Side-chain replacements in an antibody against a phage head-tail connector protein

The starting design is an antibody Fv that sits on a largely helical face of the phage gp6-like head-tail connector protein, reaching it with loops from both chains. All structures and effects described here come from computation, not from experiment.

Target sequence: MTDEEKKEYRDKLVEDCMKYNHIDYDDDKDIAETMVEAIASEELMELIPNFDPYNLTARQRLLVYSFVKELYDHREKYQNGTQQLTNAVSTMLLNEKYGGSSE

Starting design: VH: EVQLVQSGAEVKKPGESLKISCKGSGYDFDLSWIGWVRQMPGKGLEWMGLILVIVSATEYSPSFQGQVTISADKSITTAYLQWSSLKASDTAMYYCARGDLLSPKPELSWGQGTLVTVSS VL: DIVMTQTPLSSPVTLGQPASISCRSSQSLQEYPKKTSLSWLQQRPGQPPRLLIYEVSNRASGVPDRFSGSGAGTDFTLKISRVEAEDVGVYYCMQESELPITFGGGTKVEIK

Computed backbone of the complex, before any changes:
Amino acid sequence: MTDEEKKEYRDKLVEDCMKYNHIDYDDDKDIAETMVEAIASEELMELIPNFDPYNLTARQRLLVYSFVKELYDHREKYQNGTQQLTNAVSTMLLNEKYGGSSE
Amino acid sequence: EVQLVQSGAEVKKPGESLKISCKGSGYDFDLSWIGWVRQMPGKGLEWMGLILVIVSATEYSPSFQGQVTISADKSITTAYLQWSSLKASDTAMYYCARGDLLSPKPELSWGQGTLVTVSS
Amino acid sequence: DIVMTQTPLSSPVTLGQPASISCRSSQSLQEYPKKTSLSWLQQRPGQPPRLLIYEVSNRASGVPDRFSGSGAGTDFTLKISRVEAEDVGVYYCMQESELPITFGGGTKVEIK
């Protein structure tokens, strides 16, 4: 895919994610984009072998939307950048996969 | 080998609650989606909805939204389909199906089915 | 919701002869970039469904090569080149391009 086609795909994914999660404020578009990027282009690529963030199944799109919901509901914690967001996503993936084994 | 074992047949009356189960083995339960399919007597397949286990996210077909609840218990690798108040029209065979979120090739495994009969 | 329409409803076939089943969707199933999430299921009498074909034309593991799928856009076909007794059952197309997943109404294949 060209860089332009990748951008169009990502913009559509972010738009659909915002609709799914009822993110109605244009001011929150930048944080939604950052969350989608951290989830799809970083964390899911590490978890899912051969994951292509520009060729998601319908169920993988639902997975992305669901992670964004968790992050968006606590978005004030991630104002300081992508690393805090990446760490939060990794923590959520470990907790969901192992069911809070420390408890 | 992937196996899905569903709970046994149920005979119920209208208005009663019911929770049927789909226990899986031979795969990573947390990295799965689990779907439920209704087949009314003599009829075709109807998609009811699914759960993405890792995030507990559900999706329902519009006809079933608000009519049933899909859930999962990761500790016993089991998915559930639940009614709060059964109707006679809920009489059907119910199948669970499982696919892998990781695989580029679809793997689609099916449970043996649970027959639910609701009669007065 | 994407509506899937199958024809015929019933396909009685002489043993050893071909069968052909059509499925049409209410909108294109072609996803960007060129993915088409159309599957075929087989349900033998008294059994749960099983996957036969995925992504239009790819046979699932263990499915004989007498089964083939084709099509694009909104029109899809399942063919059985030589029907055997074990092929009796109901066949469903299934789309996974958008949620909710939807099925065709089914086509019963039987030996006449």

Numbering is sequential along each chain. Heavy-chain Trp33, Leu50 and Leu101 gather around target Arg59, which forms a salt bridge with light-chain Glu96. Heavy-chain Leu52 and Val55 cover a mostly hydrophobic patch made of target Leu62, Leu63, Ser66 and Phe67, while the first light-chain loop reaches target Tyr9, Asn55 and Arg61. Each trial is made on, and compared with, the best design so far, called the reference.

1. What comes of heavy-chain D28W + L102Y with light-chain E96D? The original residues, in that order, form a salt bridge with target Lys97, rest on Ile48 and pair with Arg59. Predicted binding is about the same, and the reference stands. The bridge to Lys97 goes, but heavy-chain Tyr102 still meets Ile48 and light-chain Asp96 still pairs with Arg59, suggesting that a shorter acid can serve there.

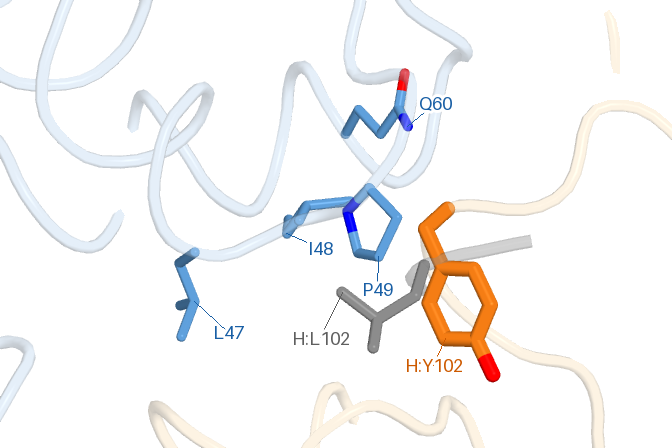
Heavy-chain L102Y is shown with the old side chain gray, the new one orange, and target Leu47, Ile48, Pro49 and Gln60 blue. Each close-up shows one of several predicted models, with close polar atoms joined by dashes; the text counts only contacts that most of the models share.

2. What if light-chain E96W puts an aromatic ring in place of the acid paired with target Arg59? This is predicted to diminish binding greatly and is dropped. The antibody can no longer be placed reliably on the target. Since aspartate is tolerated, the likely cause is the lost negative charge, the added bulk, or both.

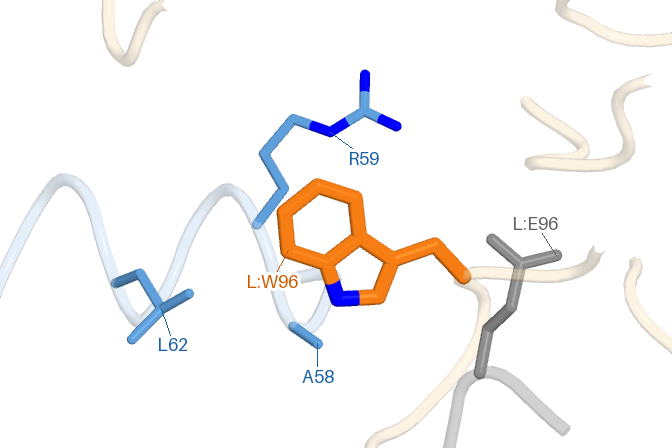
Light-chain E96W is shown with target Ala58, Arg59 and Leu62.

3. How does heavy-chain D30E fare, lengthening an acid that only grazes target Glu96 and Lys97? Modelled binding hardly moves, so the reference stays. The glutamate comes close to the like charge of target Glu96, apparently at little cost.

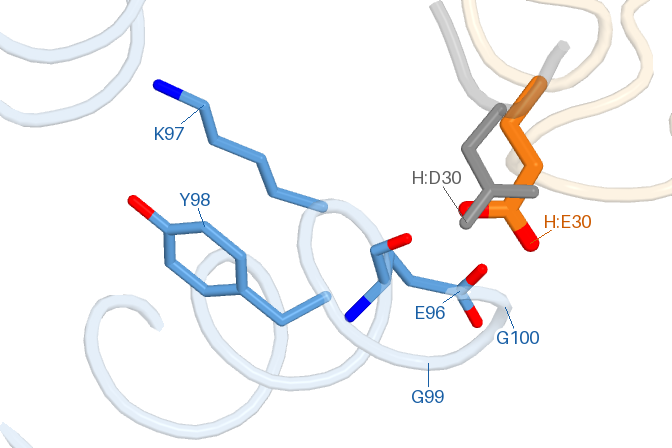
Heavy-chain D30E appears beside the target stretch from Glu96 to Gly100.

4. What happens when heavy-chain D30E joins light-chain K35H + L99I? Heavy-chain Asp30 grazes target Glu96 and Lys97, light-chain Lys35 skims target Asn55 to Thr57, and light-chain Leu99 lies against target Ala58 and Leu62. The combination is predicted to boost binding and becomes the reference. His35 hydrogen-bonds to Asn55 and to the backbone of Asn55 and Leu56, Ile99 keeps Leu62, and Glu30 rests against target Glu96. Heavy-chain Glu59 and Glu107 also gain hydrogen bonds to target Tyr20 and Arg59, respectively. Because D30E alone changes little, the light-chain pair probably matters, though neither replacement can be credited separately.

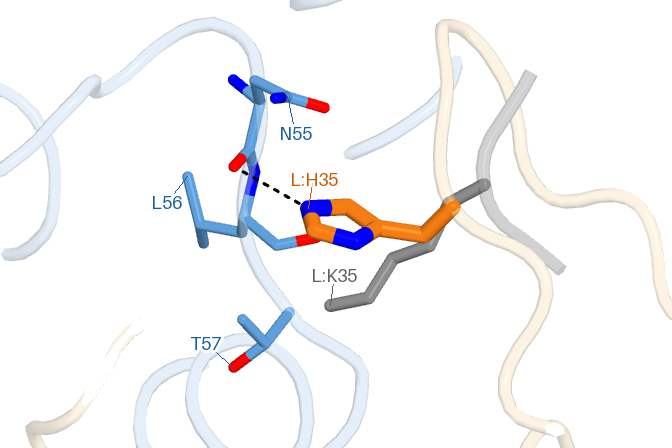
Light-chain K35H is shown with target Asn55, Leu56 and Thr57, the old binder laid onto the new pose.

5. What do heavy-chain L31F + L102H and light-chain S37N do together? Both leucines contact target Leu47, Leu102 also meets target Ile48 and Gln60, and the serine just reaches target Ala58. They leave predicted binding essentially unchanged and are not kept. Phe31 spans Leu47 and Ile48, His102 retains only Ile48, and Asn37 stays marginal, so gains and losses may cancel.

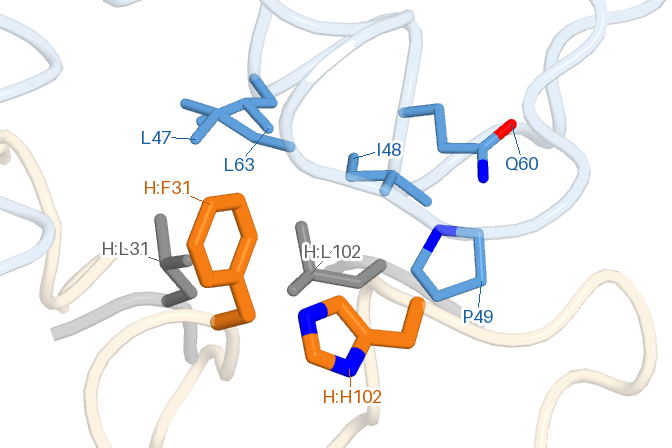
Heavy-chain L31F + L102H appear with target Leu47, Ile48, Pro49, Gln60 and Leu63.

6. How does light-chain H35R affect the design, given the histidine's hydrogen bonds to target Asn55 and Leu56? It is predicted to diminish binding, and histidine stays. Arginine keeps the bonds to Asn55 but misses the Leu56 backbone, while heavy-chain Leu101 and Glu107 lose contacts with target Arg59. A compact ring seems to fit this target loop better than long, flexible arginine or lysine.

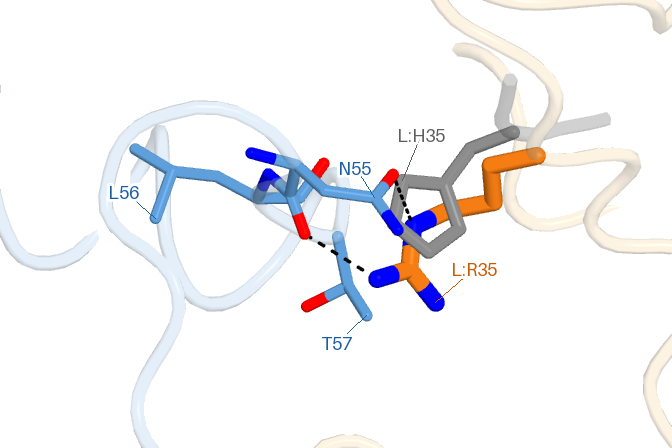
Light-chain H35R is drawn beside target Asn55, Leu56 and Thr57.

7. What follows from heavy-chain E107F, at a residue whose backbone hydrogen-bonds to target Arg59? The prediction is diminished binding, so it is set aside. Phenylalanine leans on Arg59 without that bond, and the antibody shifts, with heavy-chain Leu50 and Leu52 leaving target Leu62 as heavy-chain Trp33 reaches it. Exchanging an acid for a bulky ring near the arginine probably unsettles the fit.

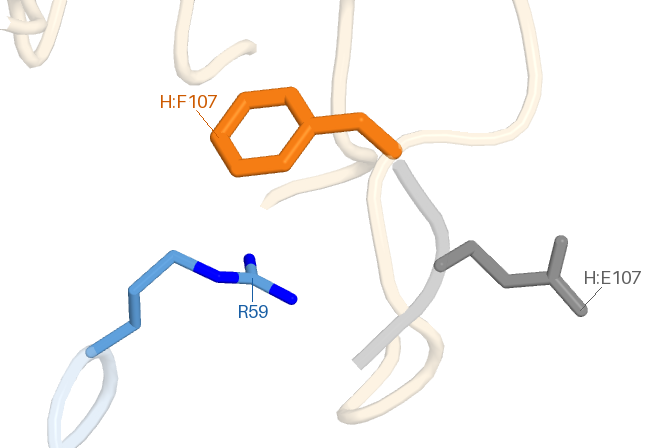
Heavy-chain E107F is shown with target Arg59.

8. What about heavy-chain L50F with light-chain Y32H + S97E? The leucine contacts target Leu62, the tyrosine meets target Met1 and Tyr9, and the serine backbone bonds to target Arg61. Computed binding stays level, and the reference is retained. Phe50 keeps Leu62, His32 hydrogen-bonds to target Asp16 and Arg61, and Glu97 forms a salt bridge with Arg61. Light-chain Glu31 loses its own bridge to that arginine, so the design may simply be trading partners.

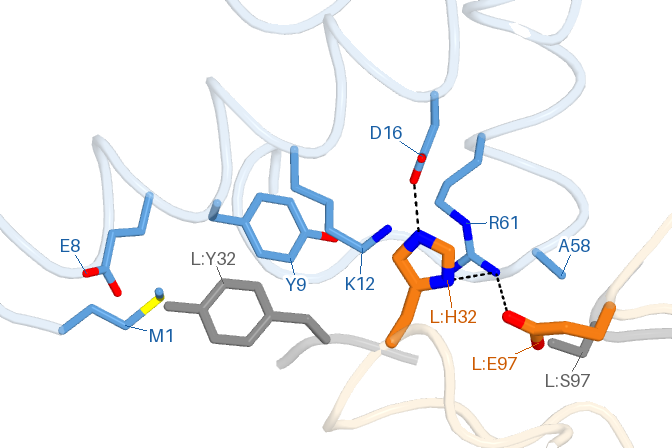
Light-chain Y32H + S97E appear with target residues including Met1, Tyr9, Asp16 and Arg61.

9. What does heavy-chain L50Y do where leucine rests on target Leu62? Tyrosine is predicted to diminish binding and is not adopted. It keeps that contact and adds a hydrogen bond to target Tyr20, so the contacts do not explain the loss. With phenylalanine tolerated in a combination, the cost of burying a hydroxyl is one possibility.

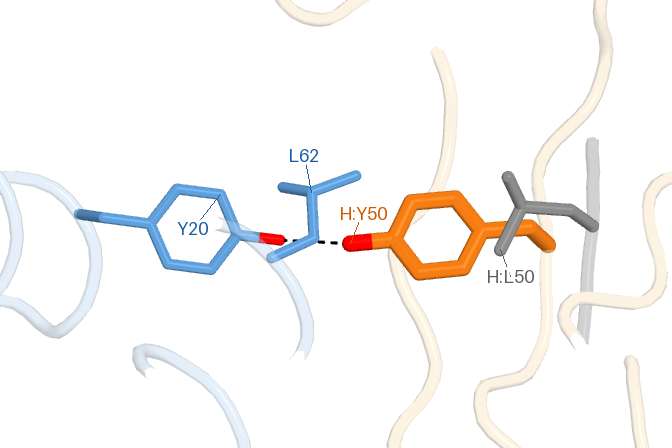
Heavy-chain L50Y is drawn with target Tyr20 and Leu62.

10. How does heavy-chain V55I fare, adding a carbon to a side chain that lies against target Phe67? A boost in binding is predicted, making this the reference. Isoleucine keeps Phe67 and also reaches target Ser66 and Met92, although heavy-chain Ile54 eases off target Glu96. The longer branch probably fills this largely hydrophobic patch more completely.

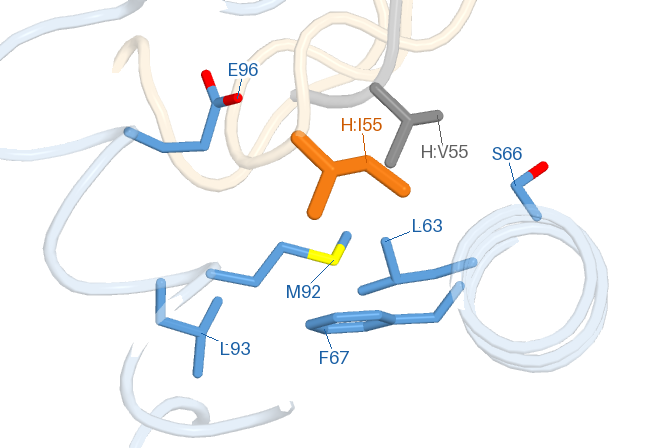
Heavy-chain V55I appears with target residues including Leu63, Ser66, Phe67 and Met92.

11. What if heavy-chain G99A adds a methyl group to a residue that scarcely reaches target Arg59? The replacement is predicted to diminish binding, so glycine remains. Alanine gains no real contact, and neighbouring heavy-chain Asp100 loses its backbone hydrogen bond to Arg59. The loop may need glycine's small size or backbone freedom to sit around the arginine.

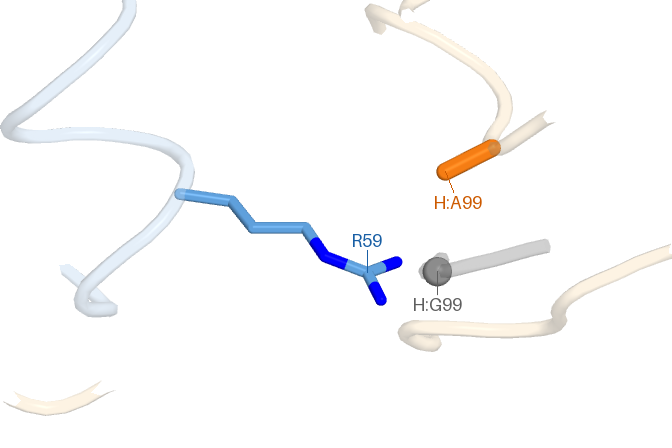
Heavy-chain G99A is shown near target Arg59.

12. What results from heavy-chain D100Y with light-chain Y32V + S97E? The aspartate and serine bond through their backbones to target Arg59 and Arg61, respectively, and the tyrosine covers target Met1 and Tyr9. Together the replacements are predicted to diminish binding and are discarded. Tyr100 loses the backbone bond, Val32 reaches only Tyr9, and Glu97 again takes over Arg61 from light-chain Glu31. Any of these losses could contribute.

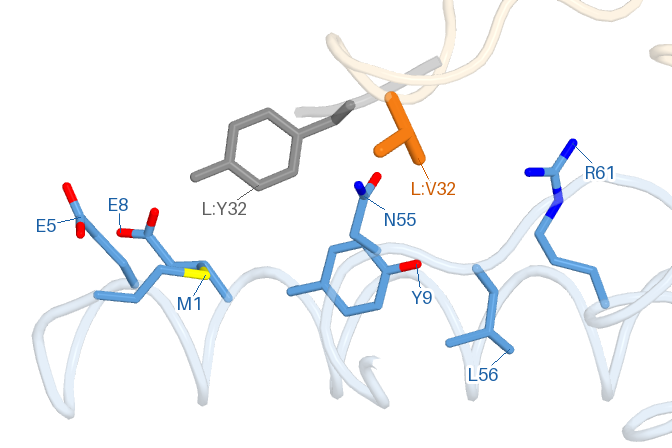
Light-chain Y32V is drawn with target residues including Met1, Glu5, Tyr9 and Arg61.

13. What is the effect of light-chain K34N, where lysine only brushes target Asn55? No appreciable change in binding is predicted, and the reference holds. Asparagine makes no lasting target contact, suggesting that this position contributes little.

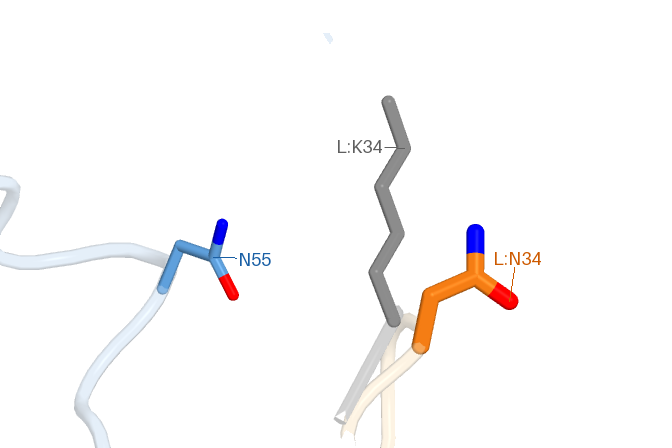
Light-chain K34N appears with target Asn55.

14. How does heavy-chain E107D fare, shortening the acid whose backbone bonds to target Arg59? Predicted binding is much as before, so glutamate stays. Aspartate preserves the backbone bond. In contrast to phenylalanine, an acid of either length seems to maintain the loop's fit.

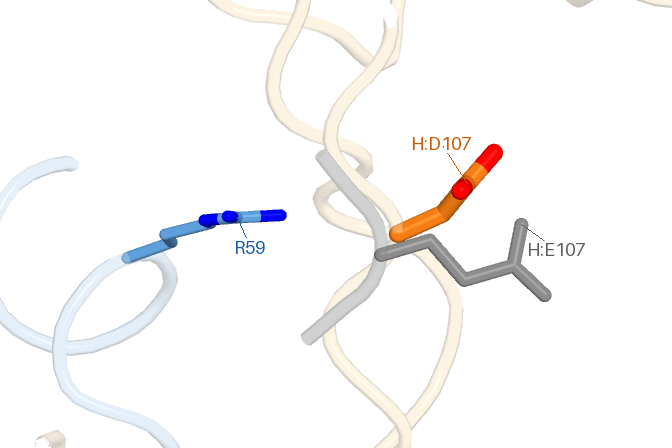
Heavy-chain E107D is drawn beside target Arg59.

15. What happens with heavy-chain I54H, where isoleucine lightly touches target Leu47, Leu63, Leu93 and Glu96? Histidine is predicted to diminish binding and is left out. It hydrogen-bonds to target Ser66 and meets Phe67 and Glu96, but heavy-chain Leu31, Trp33 and Leu50 lose target Leu47, Arg59 and Leu62, respectively. Accommodating the polar ring may cost more elsewhere than it gains locally.

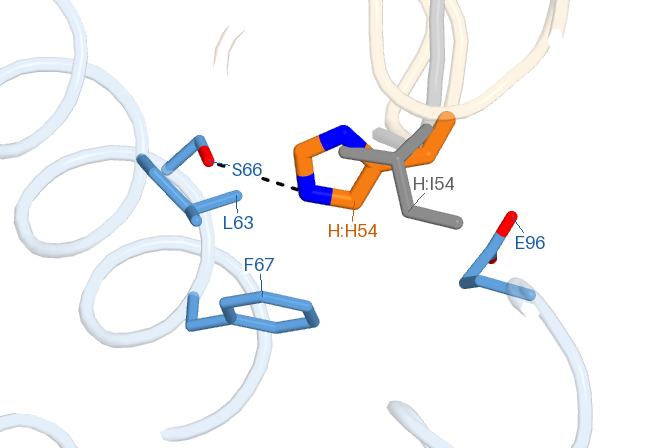
Heavy-chain I54H is shown with target Leu63, Ser66, Phe67 and Glu96, the old binder laid onto the new pose.

16. What comes of heavy-chain I55F + E59I + E107Q? Ile55 covers target Ser66, Phe67 and Met92, Glu59 hydrogen-bonds to target Tyr20, and the Glu107 backbone bonds to target Arg59. The set is predicted to diminish binding sharply and is rejected. Phe55 adds target Glu70, Ile59 meets Tyr20 without a hydrogen bond, and Gln107 has no stable contact. The antibody shifts, and heavy-chain Asp100 and Leu101 lose backbone bonds to target Arg59 and Gln60. Disruption of this polar network is a plausible cause, though no single replacement can be blamed.

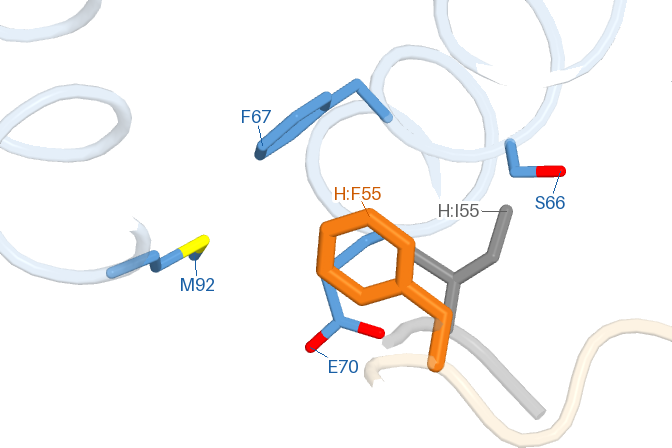
Heavy-chain I55F appears with target Ser66, Phe67, Glu70 and Met92, the old binder laid onto the new pose.

17. What does light-chain P33F do, replacing a proline that rests on target Tyr9 and Asn55? It is predicted to boost binding and becomes the reference. Phenylalanine itself makes no consistent target contact. Light-chain Tyr32 gains target Lys12, and heavy-chain Pro106 trades a backbone bond to target Arg59 for close packing. These contacts do not clearly explain the gain, though removing proline may let the loop settle differently.

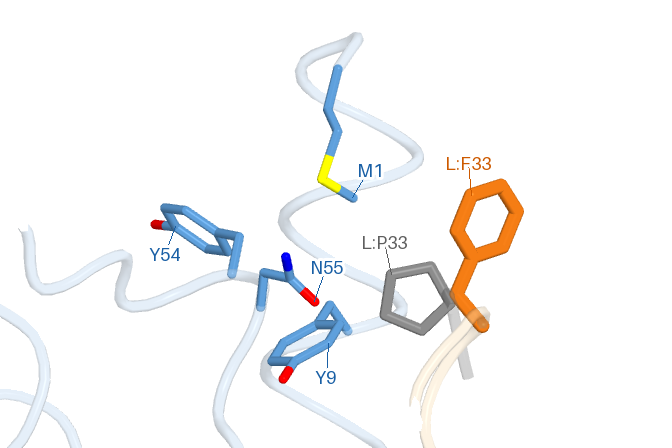
Light-chain P33F is drawn with target Met1, Tyr9, Tyr54 and Asn55.

The best design overall carries heavy-chain D30E + V55I and light-chain P33F + K35H + L99I, which together are predicted to boost binding greatly over the start, with a confidently modelled interface.

Final design: VH: EVQLVQSGAEVKKPGESLKISCKGSGYDFELSWIGWVRQMPGKGLEWMGLILVIISATEYSPSFQGQVTISADKSITTAYLQWSSLKASDTAMYYCARGDLLSPKPELSWGQGTLVTVSS VL: DIVMTQTPLSSPVTLGQPASISCRSSQSLQEYFKHTSLSWLQQRPGQPPRLLIYEVSNRASGVPDRFSGSGAGTDFTLKISRVEAEDVGVYYCMQESEIPITFGGGTKVEIK

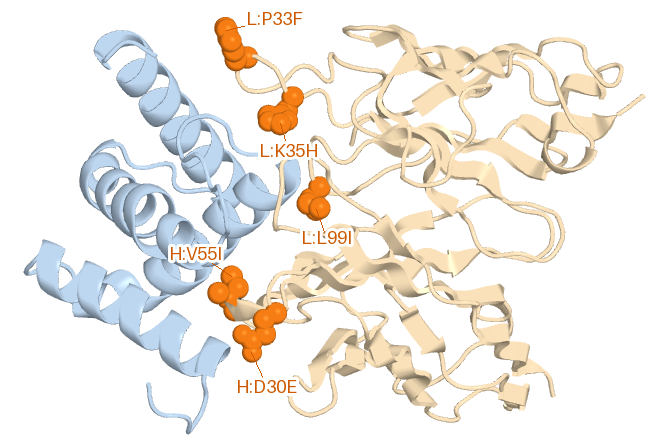
The whole final complex shows the target in pale blue, the binder in pale orange, and side chains that differ from the start as orange spheres.

What does this target want from a binder? The predictions favor enclosing target Arg59 with an acid at light-chain 96, packing from heavy-chain Trp33, Leu101 and Pro106, and backbone hydrogen bonds from heavy-chain 100 and 107. That arrangement fares best with glycine at heavy-chain 99 and an acid at 107. Over target Leu62, Leu63 and Phe67, they favor aliphatic side chains: heavy-chain Leu50, Leu52, Ile54 and Ile55, alongside light-chain Ile99. Polar contacts complete the fit, with light-chain His35 at the target's Asn55 loop and heavy-chain Glu59 at target Tyr20. Phenylalanine is preferred to proline at light-chain 33, perhaps indirectly.

The predictions argue against tryptophan at light-chain 96, arginine at light-chain 35, and heavy-chain tyrosine at 50, histidine at 54, alanine at 99 or phenylalanine at 107. An extra hydrogen bond or salt bridge is no guarantee of a predicted gain, particularly when it displaces contacts already in place.